Interviewer: What is the target, and where does the binder sit?

Designer: It is an ATP-binding protein from Shewanella, or possibly one domain of it. The site spans several helices and neighbouring loops, mixing charged and nonpolar residues. Structures and outcomes here are computed predictions, not measurements.

Interviewer: The target sequence is: MSNIKTFSSCTSDLKNIREFVEHACHDFPFSDAKVNEIVLAVDEACANVIRHGYHMSSKGCLEIEISSNDQHALFVIKDVCSQITDKQLIPKENDLCKPGGLGLCLIHYVAETVRLIPHKGEGNWLELTVKFE

The starting minibinder, 93 residues long, is: MRIRLDGPKQIRVGGYDFAAFPPPPDADGDEILLFATDFPDDDIAERPSARIRRDPDDPDELVARVSRDLDDDGEELDDEIDPAEVVAAIEAA

The predicted pose of the binder on its target:
């Protein structure tokens, strides 16, 4: 069973994204601390999409799908921005103080896997998997 | 100076609330990542993130590098984060 919700790229929707993720995580075996980490990681991912993918335009959209298997929660963040590659998901060791660069480090800290899901159409489908405690 | 952080902690430094995260698995344990929490969403372009690490020019010193957007008009949110204050806040938390 999965929860899917669509949001605008307006920064005011970030609060709604955080609430959606937090609420969905209540159904998973996570501590409150882990839920806070997940919410922050998804928030940073969405903020990066708004800043760098949509260039702060509120005319874009984001879709977040939350599901689980026996051992992981899965978070898929979907946009309609220019496609990126898996190589761009790896934190660069020499990137200092760049907007969005530290966000990848956070995402990789929280998630067990980070990957782009292949799909038909435009945009990026970023999947984060988080192992149950 | 060594930074010891066994897991994420919430701290307050430089007028910001931060979630502090330990170094990546392949680091020497001298790197801390800070992500602002409770920051206004309508100011997201000014939301700070920071990396605390050893100064590449002076390995005995810790430096903070703050990441936030700059525009062509030269405005930036320039709140310096003191590495010693970060270490103290982590130890107090």
């Amino acid at each position: 069973m999965s929860n899917i919700k669509t949001f605008s790229s307006c920064t005011s929707d970030l609060k709604n994204i955080r609430e959606f993720v937090e609420h969905a995580c209540h159904d998973f075996p996570f501590s409150d601390a882990k839920v806070n980490e997940i919410v922050l990681a998804v928030d940073e991912a969405c903020a990066n999409v708004i800043r760098h993918g949509y260039h702060m335009s509120s005319k874009g959209c984001l879709e977040i799908e939350i599901s689980s298997n026996d051992q992981h929660a899965l978070f898929v963040i979907k946009d309609v921005c220019s496609q990126i590659t898996d190589k761009q998901l790896i934190p660069k060791e020499n990137d200092l103080c760049k907007p969005g660069g530290l966000g990848l480090c956070l995402i990789h800290y929280v998630a067990e896997t980070v990957r782009l899901i292949p799909h038909k159409g435009e945009g990026n489908w970023l999947e984060l998997t988080v192992k149950f405690e | 100076m060594r930074i010891r952080l066994d897991g994420p902690k919430q701290i307050r430094v430089g007028g910001y609330d931060f979630a502090a995260f330990p170094p990546p698995p392949d680091a020497d344990g001298d790197e801390i990542l800070l992500f602002a929490t409770d920051f206004p969403d309508d100011d997201i372009a000014e939301r700070p993130s920071a990396r605390i690490r050893r100064d590449p020019d002076d390995p005995d010193e810790l430096v903070a590098r703050v990441s936030r957007d700059l525009d062509d008009d030269g405005e930036e949110l320039d709140d310096e984060i003191d590495p010693a204050e970060v270490v103290a806040a982590i130890e107090a938390a």

What happens with p.Ser49Thr and p.Val66Thr, in the binder's fourth and fifth strands?

Designer: The design ranks worse, so the start remains the current lead. Binder Ser49 originally rests against target Leu102, while binder Val66 has no consistent partner. The new placement is too uncertain for contacts to explain the result.

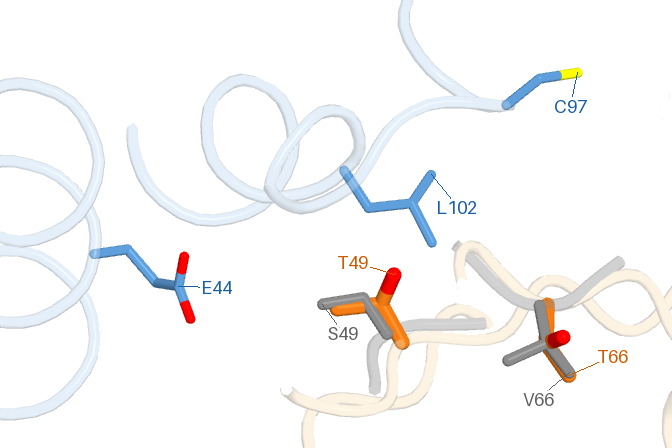
Changes p.Ser49Thr and p.Val66Thr, with old side chains gray, new ones orange, and target Glu44, Cys97 and Leu102 blue. The close-ups each come from a single predicted structure, whose polar contacts are dashed; the discussion ignores those that don't recur across predictions.

Interviewer: And the loop changes p.Ala27Leu and p.Ile44Leu?

Designer: Predicted binding is far stronger, and this becomes the current lead. Binder Leu27 reaches target Pro91 and Glu93, where alanine has no lasting contact. Binder Leu44 keeps isoleucine's partners, target Thr11, Leu14, Ala47 and Met56, and adds target Arg51. Burying more nonpolar surface probably helps, though neither change can be credited alone.

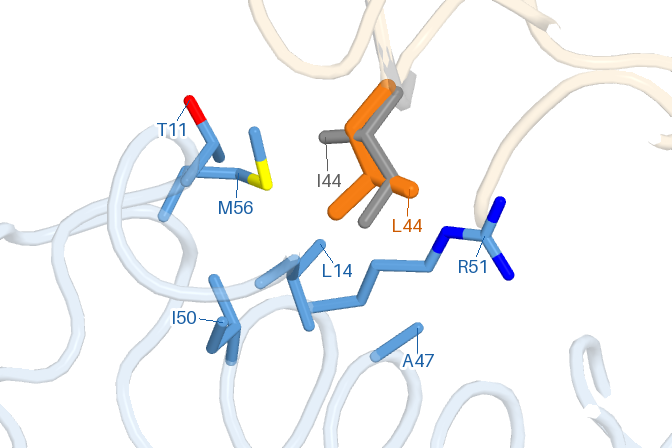
Change p.Ile44Leu beside target Thr11, Leu14, Ala47, Ile50, Arg51 and Met56.

Interviewer: What about p.Leu44Met with p.Leu70Glu?

Designer: That ranks far worse than the current lead. The binder shifts, and its flexible Met44 only grazes leucine's patch. Binder loop residue Leu70 lies against target Arg51, His52 and Pro99, whereas glutamate just brushes the proline. Both loops seem less well seated.

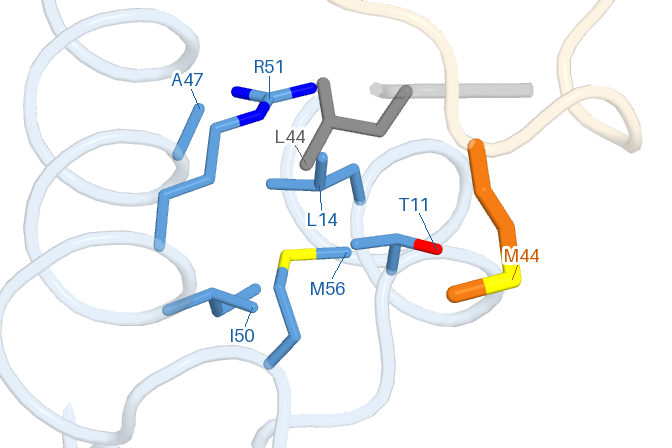
Change p.Leu44Met with target Thr11, Leu14, Ala47, Ile50, Arg51 and Met56.

Interviewer: How do p.Pro23Asp and p.Asp71Glu fare?

Designer: They are predicted to be damaging. Binder position 23 skims target Tyr109 either way, and position 71, also in a loop, has no regular partner. The contacts leave this unexplained.

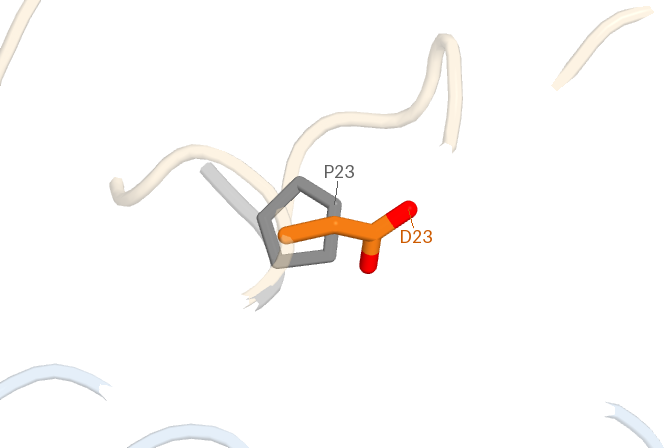
Change p.Pro23Asp, with no target residue near enough to draw.

Interviewer: Suppose the changes are p.Phe21Tyr and p.Leu44Lys?

Designer: The design is less likely to bind, by the model. In the binder's second strand, Phe21 touches target Glu37, Leu40, Leu106 and Tyr109; tyrosine keeps only the latter pair as the binder moves. Binder Lys44 loses leucine's contacts. Either a hydroxyl or a charge could be costly to bury at these largely nonpolar spots.

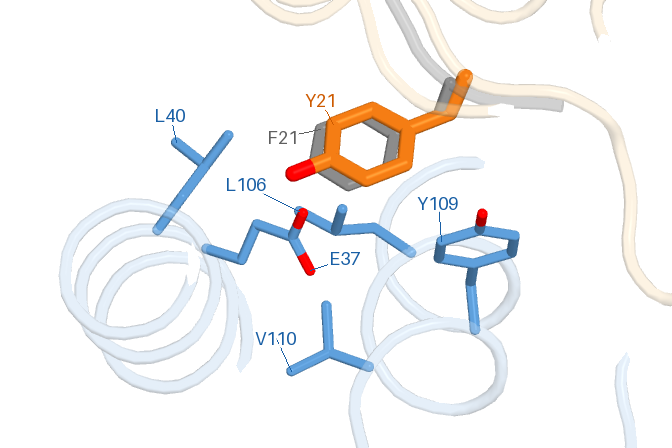
Change p.Phe21Tyr among target Glu37, Leu40, Leu106, Tyr109 and Val110.

Interviewer: What comes of p.Pro24Val and p.Leu70Asp, both in loops?

Designer: Predicted binding is weaker. Binder Pro24 meets target Cys105 and His108, but valine retains only the cysteine. Binder Asp70 disengages, much as glutamate does, suggesting that an acid cannot replace leucine's nonpolar bulk there.

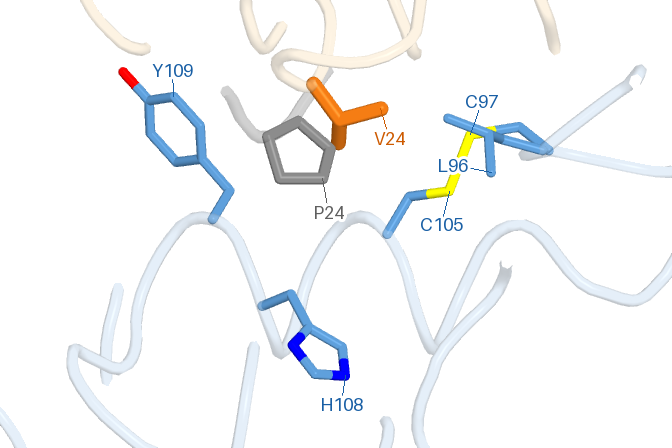
Change p.Pro24Val near target Leu96, Cys97, Cys105, His108 and Tyr109.

Interviewer: And p.Asp42Ser with p.Ala45Phe, within one loop?

Designer: The design is far inferior by the score. Binder Ser42 loses aspartate's faint contacts, while Phe45 takes up the target patch that binder Leu44 occupies in the current lead. The binder shifts, and its Asp41 loses hydrogen bonds to target Thr11 and Lys15. The ring may pull the loop out of register.

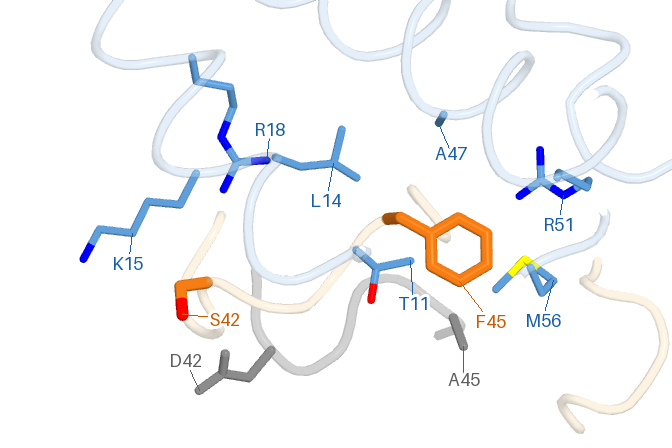
Changes p.Asp42Ser and p.Ala45Phe near target Thr11, Leu14, Ala47 and Met56, with the old binder overlaid on the new pose.

Interviewer: How about p.Leu27Met and p.Asp41Asn?

Designer: The pair ranks worse. Binder Asp41 forms a salt bridge with target Arg18 alongside those hydrogen bonds; neutral asparagine keeps none of this, and the binder repositions. Its Met27 retains target Pro91 but trades Glu93 for Cys105. The lost charge plausibly matters, although binder Asp42 takes over the bridge.

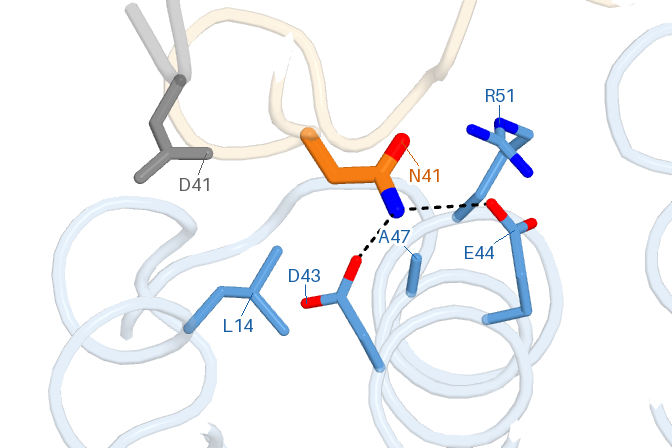
Change p.Asp41Asn near target Leu14, Asp43, Glu44, Ala47 and Arg51, with the old binder overlaid on the new pose.

Interviewer: What do p.Leu33Phe and p.Asp72Glu do?

Designer: They are predicted to be advantageous, and both join the current lead. On the third strand, binder Phe33 keeps target Cys105 and adds Leu102, so the broader ring may cover this nonpolar surface better. Binder loop position 72 stays unengaged. Elsewhere, target Glu93 loses binder Leu27 but gains a salt bridge with binder Arg51.

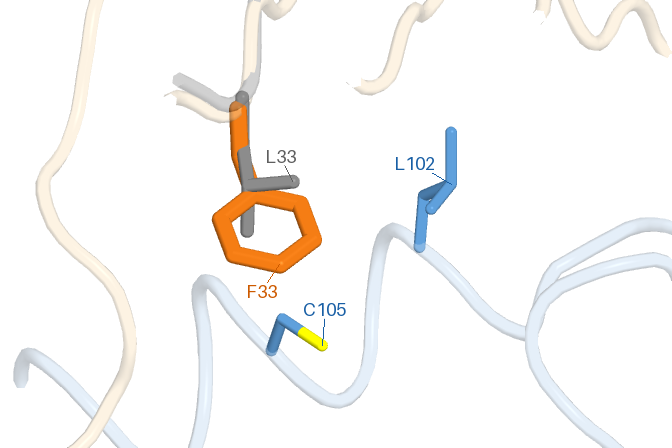
Change p.Leu33Phe beside target Leu102 and Cys105.

Interviewer: And the loop changes p.Asp26Thr and p.Glu31Gln?

Designer: This design is superior by the score and becomes the current lead. Binder Gln31 hydrogen-bonds to target Glu93; its amide can donate a hydrogen where charged glutamate cannot. Binder Asp28 gains a backbone hydrogen bond with the same residue, and binder Leu27 adds target Lys92 and Glu93. Binder Thr26 has no stable contact, but shedding negative charge at either position may ease the loop's approach.

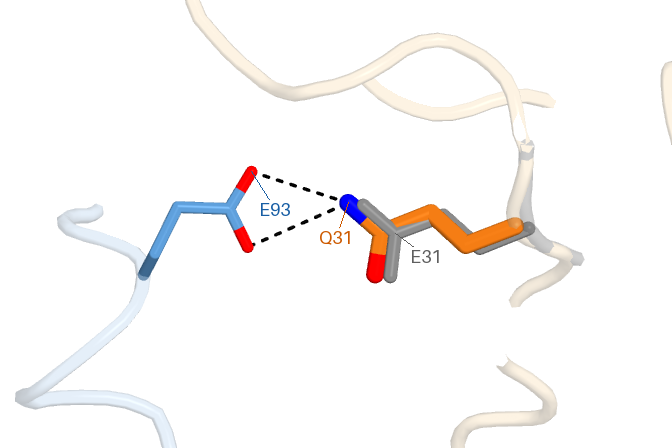
Change p.Glu31Gln beside target Glu93.

Interviewer: What follows from p.Phe35Leu and p.Arg51His, in the third and fourth strands?

Designer: Predicted binding is much weaker. Binder Leu35 still meets target Leu102 and Leu106 but exchanges Gly103 for Glu44. Binder His51, shorter than arginine and mostly neutral, keeps target Leu96 without bridging to Glu93. Binder Phe21 also loses target Glu37 and Leu40. Either change could be responsible.

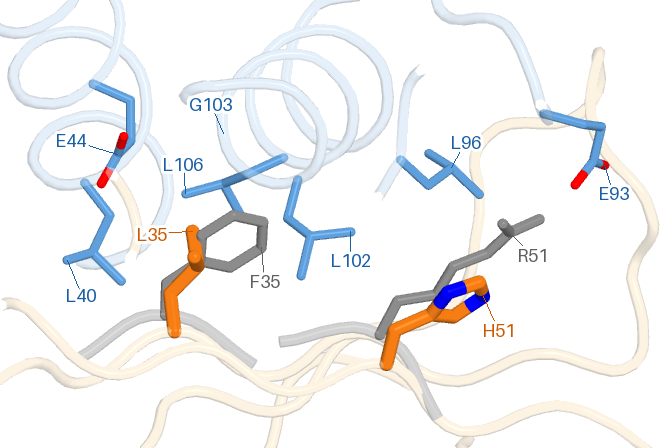
Changes p.Phe35Leu and p.Arg51His with target Glu44, Glu93, Leu96, Leu102, Gly103 and Leu106.

Interviewer: How does p.Gln31Ala with p.Glu76Asp compare?

Designer: It ranks worse. Alanine cannot make glutamine's hydrogen bond to target Glu93, and binder Leu27 comes away from target Pro91, Lys92 and Glu93. Binder loop position 76 has no persistent contact either way. The hydrogen bond may help hold the leucine's loop in place.

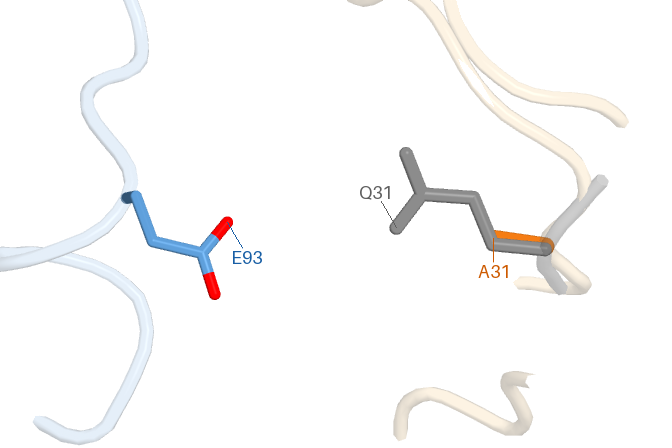
Change p.Gln31Ala beside target Glu93.

Interviewer: And p.Gln31Glu with p.Leu44Ala?

Designer: By the model, this is less likely to bind. Binder Glu31 loses the bond to target Glu93, perhaps through repulsion, and binder Leu27 again detaches. Binder Ala44 makes a backbone hydrogen bond with target Arg51 but appears too small to fill leucine's place.

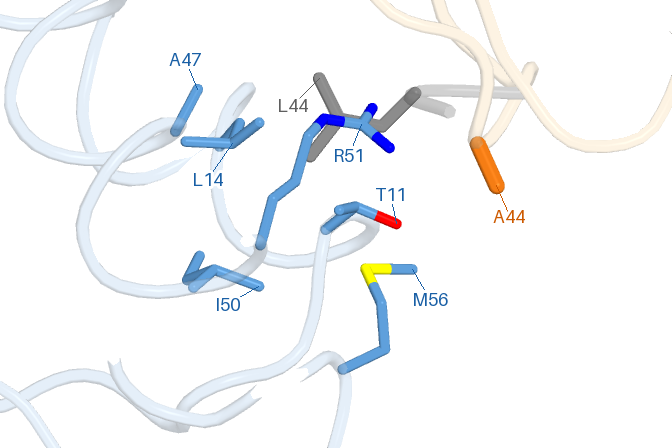
Change p.Leu44Ala with target Thr11, Leu14, Ala47, Ile50, Arg51 and Met56.

Interviewer: What about p.Leu27Ile and p.Leu44Phe?

Designer: The result is inferior by the score. Binder Ile27 preserves leucine's contacts and adds target Cys105. Binder Phe44, however, leaves its patch, and binder Asp41 loses target Thr11, Leu14 and Lys15. The ring seems a poor fit despite being nonpolar.

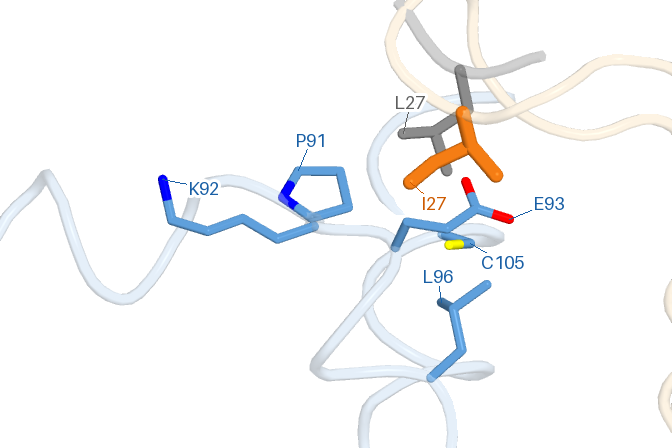
Change p.Leu27Ile near target Pro91, Lys92, Glu93, Leu96 and Cys105.

Interviewer: And at the same positions, p.Leu27Glu and p.Leu44Pro?

Designer: Together they are predicted to be severely damaging. Binder Glu27 merely grazes target Pro91, and the loop's hydrogen bonds to target Glu93 disappear, consistent with like charges repelling. Compact, rigid binder Pro44 reaches only target Thr11 and Leu14.

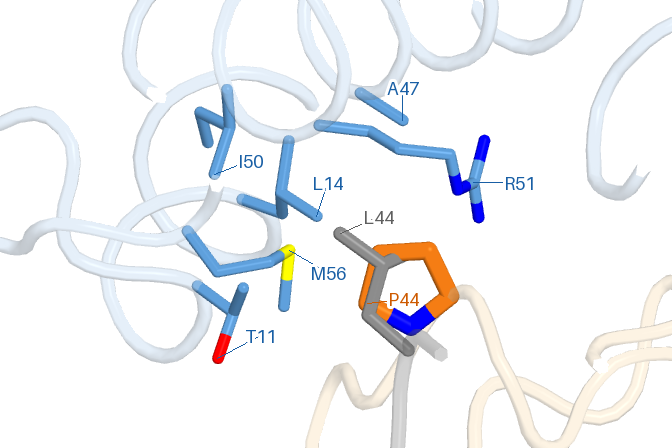
Change p.Leu44Pro with target Thr11, Leu14, Ala47, Ile50, Arg51 and Met56.

Interviewer: Where do the loop changes p.Pro22Gly and p.Asp69Pro rank?

Designer: They rank far worse. Binder Asp69 makes a salt bridge with target Arg51 and a hydrogen bond with target His52, and proline's side chain can supply neither. Binder Gly22, lacking proline's ring, scarcely reaches target Tyr109. The whole binder shifts, possibly because both footholds loosen.

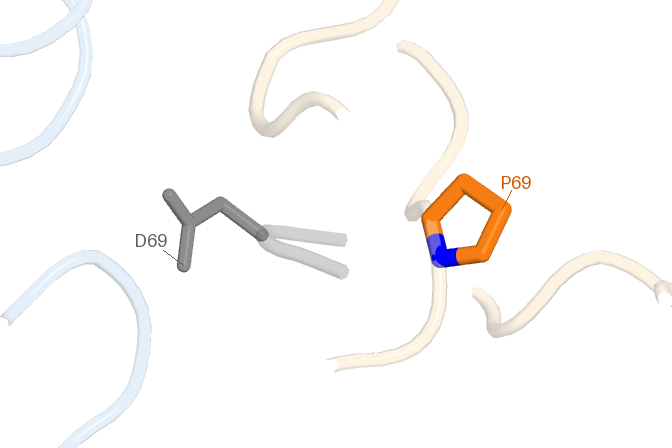
Change p.Asp69Pro, with the old binder overlaid on the new pose and no target residue near enough to draw.

Interviewer: What happens with p.Gly15Asp and p.Leu27Pro?

Designer: Predicted binding is far weaker. Binder Pro27 loses leucine's contacts, the binder moves, and its Asp28 and Gln31 no longer bond to target Glu93. Proline may distort that loop. Binder loop position 15 never engages steadily, though replacing glycine could strain the backbone.

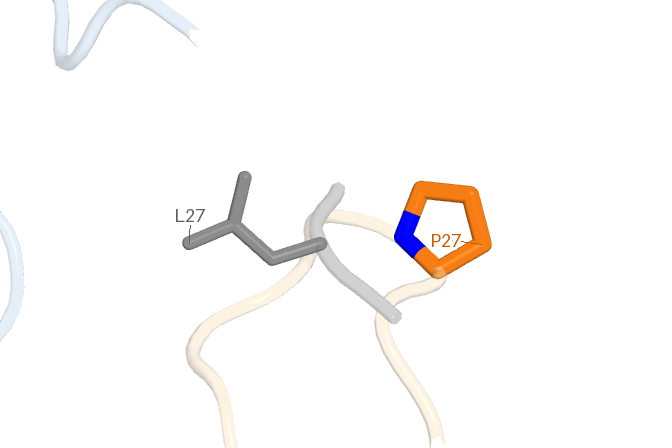
Change p.Leu27Pro, with the old binder overlaid on the new pose and no target residue near enough to draw.

Interviewer: Which design is best overall?

Designer: The one carrying p.Ala27Leu, p.Ile44Leu, p.Leu33Phe, p.Asp72Glu, p.Asp26Thr and p.Glu31Gln. It ranks far better than the start, and its interface is confidently predicted.

Its sequence is: MRIRLDGPKQIRVGGYDFAAFPPPPTLDGDQIFLFATDFPDDDLAERPSARIRRDPDDPDELVARVSRDLDEDGEELDDEIDPAEVVAAIEAA

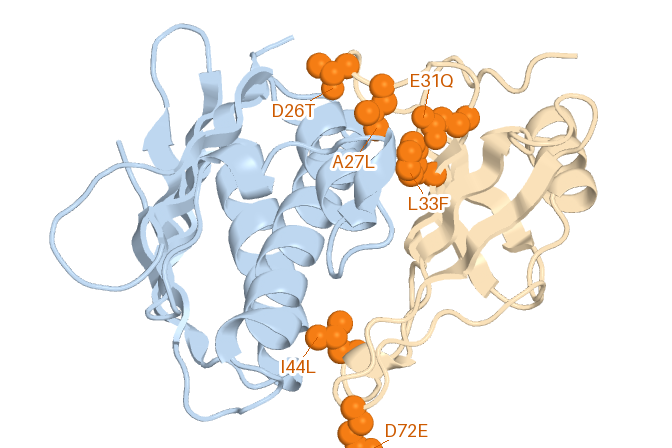
The final complex, with the target pale blue, the binder pale orange and side chains differing from the start as orange spheres.

Interviewer: So what does this target want from a binder?

Designer: The changes come in pairs, so individual preferences are inferences. The predictions favor aromatic binder residues Phe21, Phe33 and Phe35 over the target surface around Leu102, Cys105, Leu106 and Tyr109, edged by binder Pro22 and Pro24. In the binder's loops, they favor leucine at 44 for the patch around target Leu14 and Ala47, at 27 beside target Pro91, and at 70 in preference to an acid.

They also favor matched polar partners: binder Asp41 for target Arg18, binder Asp69 for target Arg51 and His52, and binder Gln31 and Arg51 for target Glu93. Binder Arg47 bridges to target Asp43 and Glu44, but is untested.

They disfavor acids at binder positions 27 and 31, proline at 27, 44 or 69, and a bulky ring at 44 or 45. At binder position 44, shape appears to matter as well as hydrophobicity, since every design that replaces its leucine ranks worse.